# Reading a nanobody interface with a ribosome-associated heat shock protein

The target was a ribosome-associated heat shock protein from Synergistales, implicated in recycling the 50S subunit. The modelled binding site combined a helical stretch with nearby strands and loops.

Target sequence: MRLDKYLKLSCLVKRRSVAAEMIDAGAVRLNGRPVKPASDVSDGDIVSVAFPFRLVEARVISSDERALRRGEPAAEIVAERRLDPEKNPWDDQAESLQGGHK

Starting nanobody: DVQLVESGGGLVQAGGSLRLSCAASGFTREPYLMYWGRQAPGKGREWVSGIAYRDGTTAYASSVKGRFTISRDNAKNTLYLQMNNLKPEDTALYYCARRTVANPSDTYWGQGTQVTVSS

Co-folded model of the target and the binder:
Amino acid sequence: MRLDKYLKLSCLVKRRSVAAEMIDAGAVRLNGRPVKPASDVSDGDIVSVAFPFRLVEARVISSDERALRRGEPAAEIVAERRLDPEKNPWDDQAESLQGGHK
Amino acid sequence: DVQLVESGGGLVQAGGSLRLSCAASGFTREPYLMYWGRQAPGKGREWVSGIAYRDGTTAYASSVKGRFTISRDNAKNTLYLQMNNLKPEDTALYYCARRTVANPSDTYWGQGTQVTVSS
Repeated sequence: MRLDKYLKLSCLVKRRSVAAEMIDAGAVRLNGRPVKPASDVSDGDIVSVAFPFRLVEARVISSDERALRRGEPAAEIVAERRLDPEKNPWDDQAESLQGGHK
Repeated sequence: DVQLVESGGGLVQAGGSLRLSCAASGFTREPYLMYWGRQAPGKGREWVSGIAYRDGTTAYASSVKGRFTISRDNAKNTLYLQMNNLKPEDTALYYCARRTVANPSDTYWGQGTQVTVSS
């Protein structure tokens, strides 16, 4: 599934256009790596989303569009931390992902 | 043109209060995020408090939580910071920042307003 569609269908982001904008602005990573809106999301992937004041990390439970539209669980929140809006959210990601995933 | 203008700074005794304002003008889109930061002489910049404009969520640095309150008046395009129980450690240049997207590199900054807290 496209990452921008997944973010919207999982309700991690309210609008698909906002999800695409966030991805293009570098506010989203997949398995710790930069991504494009068209990047593929697979079950078990870790999606990291840098919101204004917090970073949320979610494990992909289901990336199947039919399942998500039926209301099946899309994501499990595995970590959440506060962000300093003046700092690059990814300067600490390696430490956070390392600590948050274990 | 776009502009952020801070006001309300000054000299105040420890334990006192000040209210900062940040008037925004010339912007054609709603902000994604607005926040207050501060910089003391010889120190790095520190974010203080912010508001996520889409849902009104507020956040505070631990050093000011319970003493400072951020608020907004959308009709006046103005952001406020109510600062109570001020301490000498709060002495800094306070600045307003505004973003329309998640990318920090697209931040607009005001010139700042000085807050000086005497003991």

All structures and binding outcomes here were predictions, with no experimental measurements behind them. Numbering ran sequentially along each chain, without an antibody scheme. Each variant was made from, and compared with, the best design so far, called the incumbent.

## CDR contacts around target Pro52 and Phe53

With G50Y and R99G, predicted binding was weaker. Binder Gly50, in CDR2, had grazed target Phe53, while Arg99 in CDR3 had hydrogen-bonded to the backbone of target Pro85. The variant could not be placed reliably, so crowding by tyrosine and loss of that bond were only possible explanations.

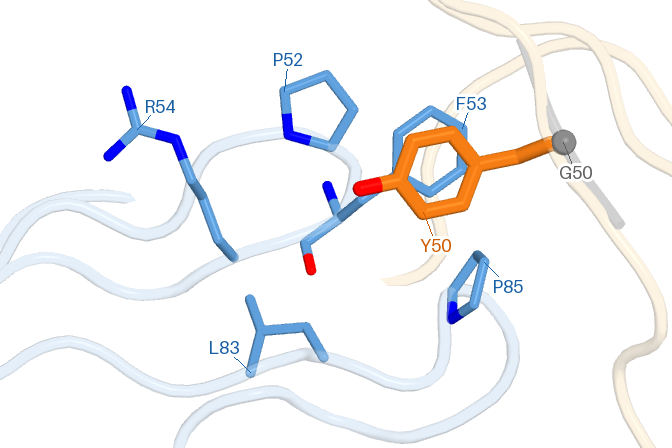
G50Y overlaid on the earlier pose near target Pro52, Phe53 and Pro85, with the old side chain gray, the new one orange and target residues blue. Dashes in these pictures mark polar contacts in a single prediction; the text counts only contacts that most of the models share.

The pair G50S and T100V underperformed in silico, and its binding geometry was uncertain. Thr100 in CDR3 had made no consistent contact, which cast suspicion on the polar serine beside target Phe53 without isolating it.

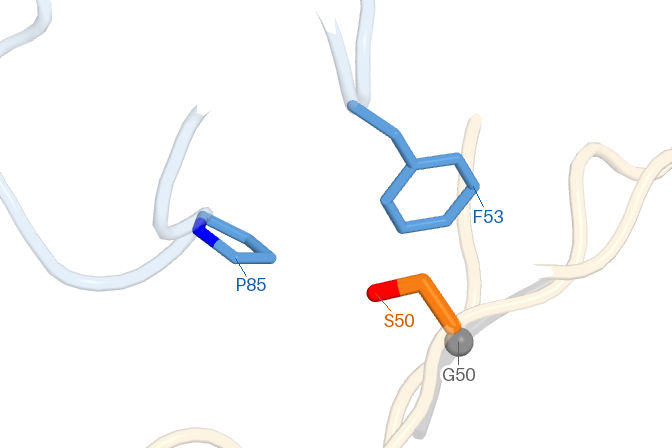
G50S overlaid on the earlier pose, with target Phe53 and Pro85.

Predicted affinity fell with Y32H alone. Tyr32 in CDR1 had rested against target Pro52, and aromatic faces suit proline rings. The smaller, more polar histidine probably served less well, although no dependable model showed its contacts.

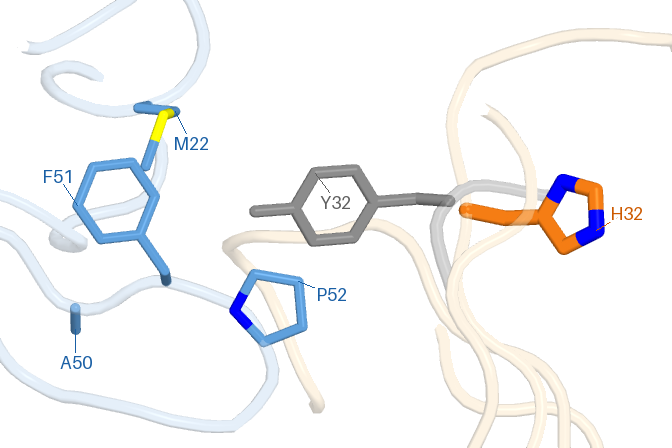
Y32H on the earlier pose, beside target Met22, Ala50, Phe51 and Pro52.

Combining A52K and D55F in CDR2 weakened predicted binding. Binder Ala52 had packed against target Pro52, and binder Asp55 had brushed target Lys14. A long, charged lysine may have suited the proline poorly, or removing the acid may have cost some attraction; the new contacts were unresolved.

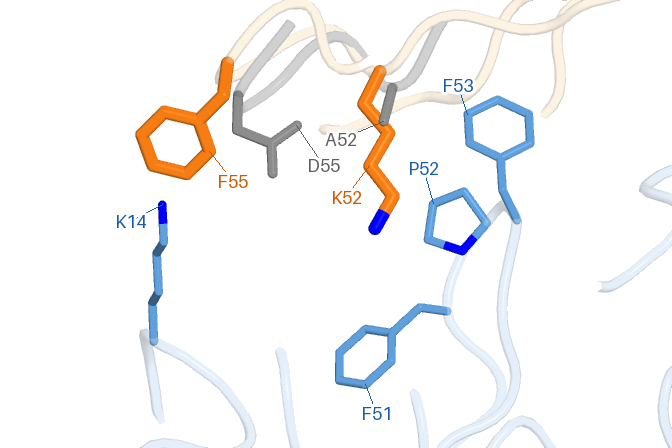
A52K and D55F on the earlier pose, with target Lys14, Pro52 and Phe53.

## Between target Phe53 and the Pro85 loop

R99H with N103P left predicted affinity about unchanged, and the start remained the incumbent. Histidine seemed too short to preserve binder Arg99's bond to target Pro85, while Asn103 in CDR3 had lacked a steady partner. Without a reliable pose, the contacts could not explain the tie.

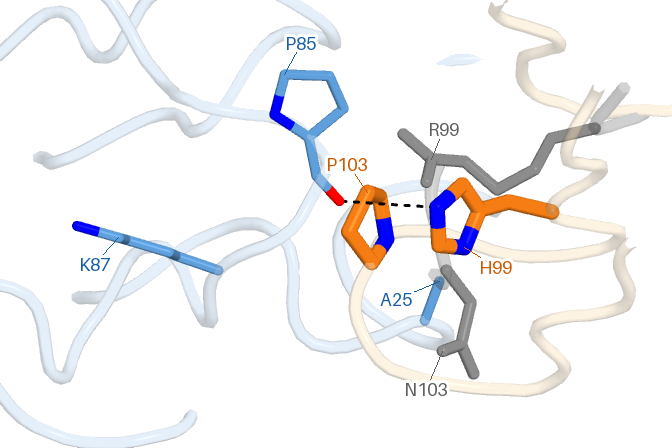
R99H and N103P, with target Ala25, Pro85 and Lys87.

The variant carrying Y35H and A59S roughly matched the incumbent in silico and was not kept. Tyr35 in CDR1 had lain against target Pro85 and Glu86, and Ala59 in CDR2 against target Phe53. The more polar pair appeared tolerated, though its placement was uncertain.

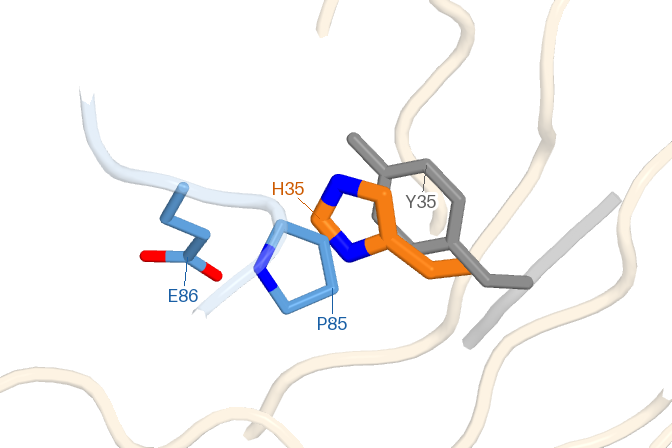
Y35H beside target Pro85 and Glu86.

On its own, R99H lowered predicted affinity. No trustworthy pose emerged, but histidine plausibly lacked arginine's reach to the backbone of target Pro85. The earlier tie therefore suggested that N103P had compensated, perhaps by stiffening CDR3.

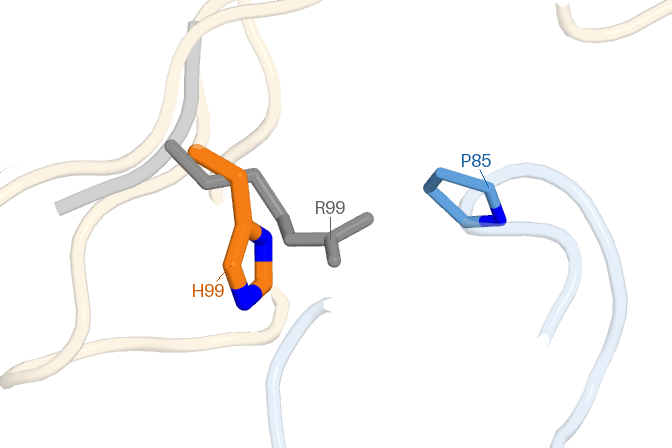
R99H overlaid on the earlier pose near target Pro85.

Predicted binding held about level with G50A and R99T, and neither was retained. Alanine added only a methyl near target Phe53, whereas threonine removed the arginine that had reached target Pro85. The geometry was unresolved, but binder Arg99 appeared replaceable in this combination.

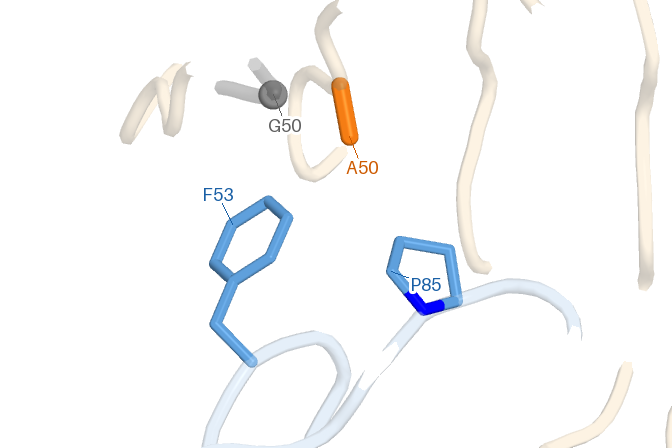
G50A with target Phe53 and Pro85.

The single substitution G50N underperformed in silico. Although the variant had no dependable pose, it isolated binder position 50. A polar amide was probably awkward beside target Phe53, where glycine had needed neither room nor hydrogen-bond partners for a side chain.

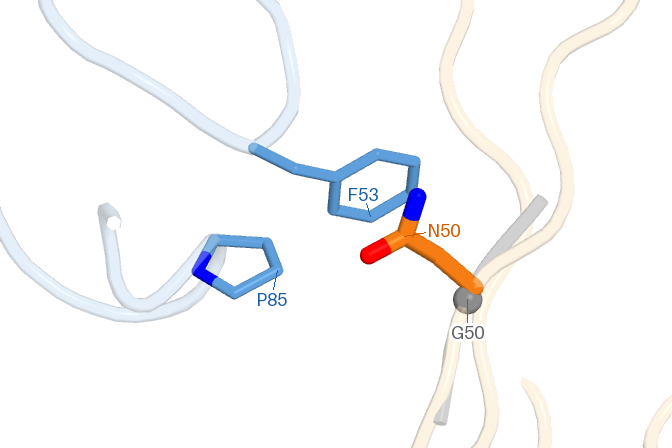
G50N on the earlier pose, near target Phe53 and Pro85.

When G50Y came with A102L, predicted affinity fell. Binder Gly50 and Ala102, the latter in CDR3, had only skimmed target Phe53 and Ala27, respectively. Either enlargement could have caused crowding, and no reliable structure distinguished them. The start was still the incumbent.

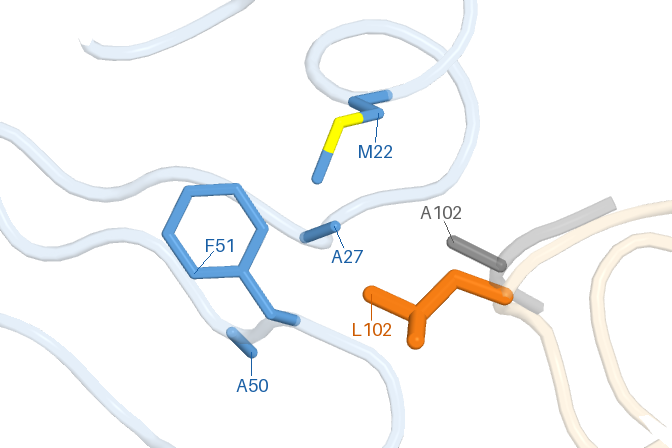
A102L on the earlier pose, among target Met22, Ala27, Ala50 and Phe51.

## The target helix around Glu21

E30R with R54K outperformed the start in silico and became the incumbent. In CDR1, Glu30 had lacked a steady contact, whereas Arg30 just reached target Glu21. In CDR2, Arg54 had grazed target Val18, whereas Lys54 packed against target Glu21 and formed a salt bridge with it. Binder Val101 also settled onto target Ala25. A more positive surface plausibly suited the acidic Glu21, though neither substitution was tested alone.

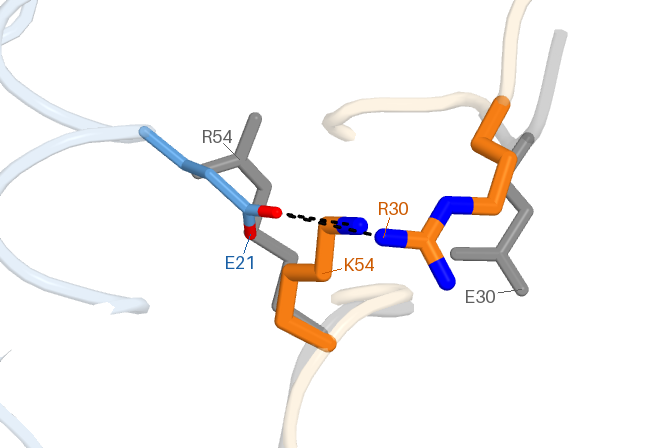
R54K and E30R near target Glu21, with the old binder overlaid on the new pose.

Predicted binding was far stronger with K54S and T100D, and both were carried forward. Binder Ser54 gave up the salt bridge and only brushed target Val18, Met22 and Phe51. Binder Asp100, like the threonine before it, scarcely met target Ala25. Elsewhere, framework Trp47 gained packing against target Phe53, while binder Tyr35 lost its packing against target Glu86.

These contacts did not readily explain so large a gain. A smaller residue at binder position 54 may have let the nanobody seat differently, or the aspartate may have influenced CDR3's shape. Either way, that salt bridge was not essential to a favorable prediction.

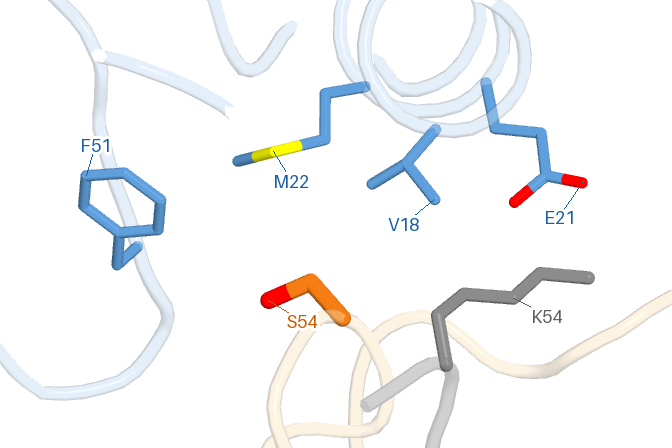
K54S with target Val18, Glu21, Met22 and Phe51.

## CDR2 and CDR3 against the target loops

A59M raised predicted affinity and joined the incumbent. Both alanine and methionine at this CDR2 position packed against target Phe53. The longer, flexible methionine probably covered the ring more fully, and its sulfur suited an aromatic neighbor.

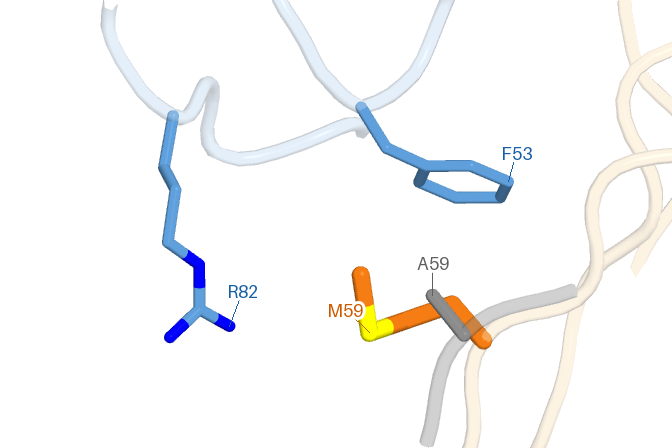
A59M beside target Phe53 and Arg82.

With A52L and P104Y, predicted affinity fell steeply. In the incumbent, binder Ala52 had fitted against target Pro52 and Phe53, and Pro104 in CDR3 had lain along target Glu86, Lys87 and Asn88. Leucine may have overfilled a tight space, or tyrosine may have disturbed a loop shaped by proline. The variant could not be positioned with confidence, and the blame could not be divided.

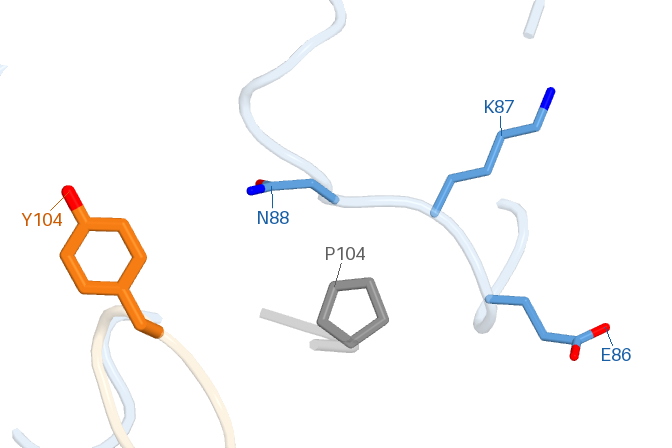
P104Y overlaid on the earlier pose, with target Glu86, Lys87 and Asn88.

M59F underperformed by a wide margin in silico. Binder Phe59 still packed against target Phe53, but binder Ala52 lost its packing on that ring, and binder Trp47 lost its packing on target Glu86. New contact between binder Asp55 and target Lys14 did not compensate. The rigid phenylalanine probably displaced neighbors that methionine had accommodated, so Met59 stayed.

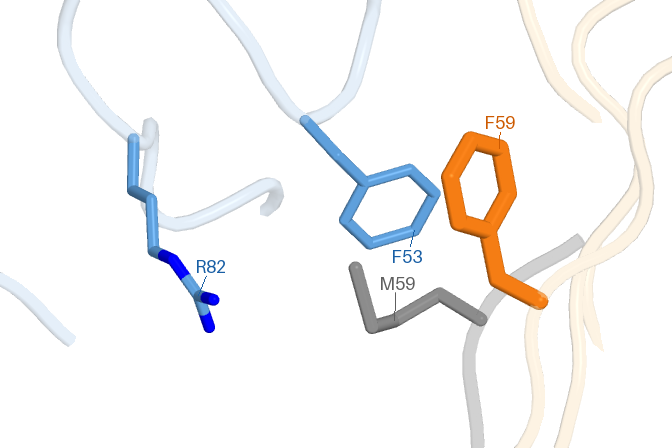
M59F beside target Phe53 and Arg82.

## CDR1 at the target helix

Together, R30Q and I51L weakened predicted binding. In the incumbent, binder Arg30 had come to pack against target Glu21 and form a salt bridge, whereas neutral Gln30 hardly reached it. At CDR2 position 51, both isoleucine and leucine merely grazed target Phe53. Binder Thr57 gained packing on that ring while binder Trp47 lost it. The missing charge pair was a plausible cause, but I51L could not be excluded.

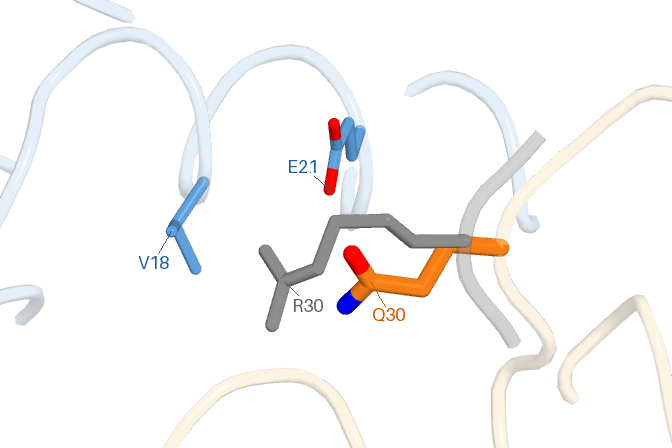
R30Q near target Val18 and Glu21.

## The interface as a whole

The best design carried E30R, R54S, A59M and T100D relative to the start. Its predicted binding was far stronger, and its interface was modelled with confidence.

Final nanobody: DVQLVESGGGLVQAGGSLRLSCAASGFTRRPYLMYWGRQAPGKGREWVSGIAYSDGTTMYASSVKGRFTISRDNAKNTLYLQMNNLKPEDTALYYCARRDVANPSDTYWGQGTQVTVSS

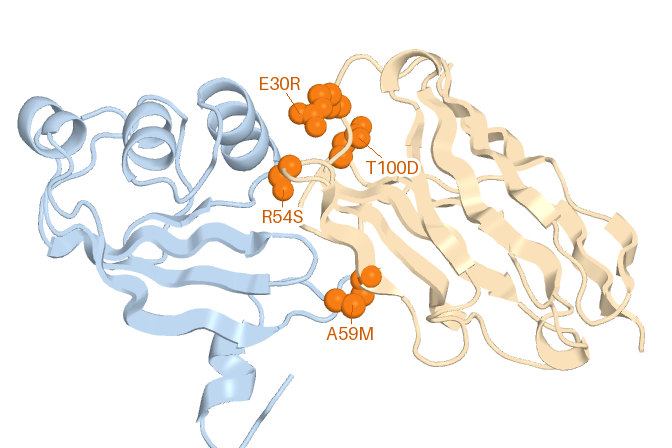
The whole final complex, with the target pale blue, the binder pale orange and side chains differing from the start as orange spheres.

The predictions favored a close, nonpolar fit around target Pro52 and Phe53, supplied by binder Tyr32, Leu33, Trp47, Ala52 and Met59. Single substitutions supported tyrosine over histidine at 32, and flexible methionine over alanine or phenylalanine at 59. Binder Tyr32 also hydrogen-bonded to the backbone of target Ala50.

At the helix, the favored design paired positive binder Arg30 with target Glu21, whose backbone accepted a hydrogen bond from binder Arg29. Small, nonpolar binder Val101 and Ala102 covered target Ala25 and Ala27. Along the target's Pro85 loop, binder Arg99 supplied a long hydrogen-bond donor and Pro104 supplied compact packing. Binder Ser54 and Asp100 were favored as a pair, despite little direct contact.

The predictions argued against asparagine at binder position 50, phenylalanine at 59 and histidine alone at 99. More tentatively, because these substitutions came in pairs, they favored keeping glycine or alanine at 50, preserving the positive charge at 30, and avoiding bulky side chains at 52, 102 and 104.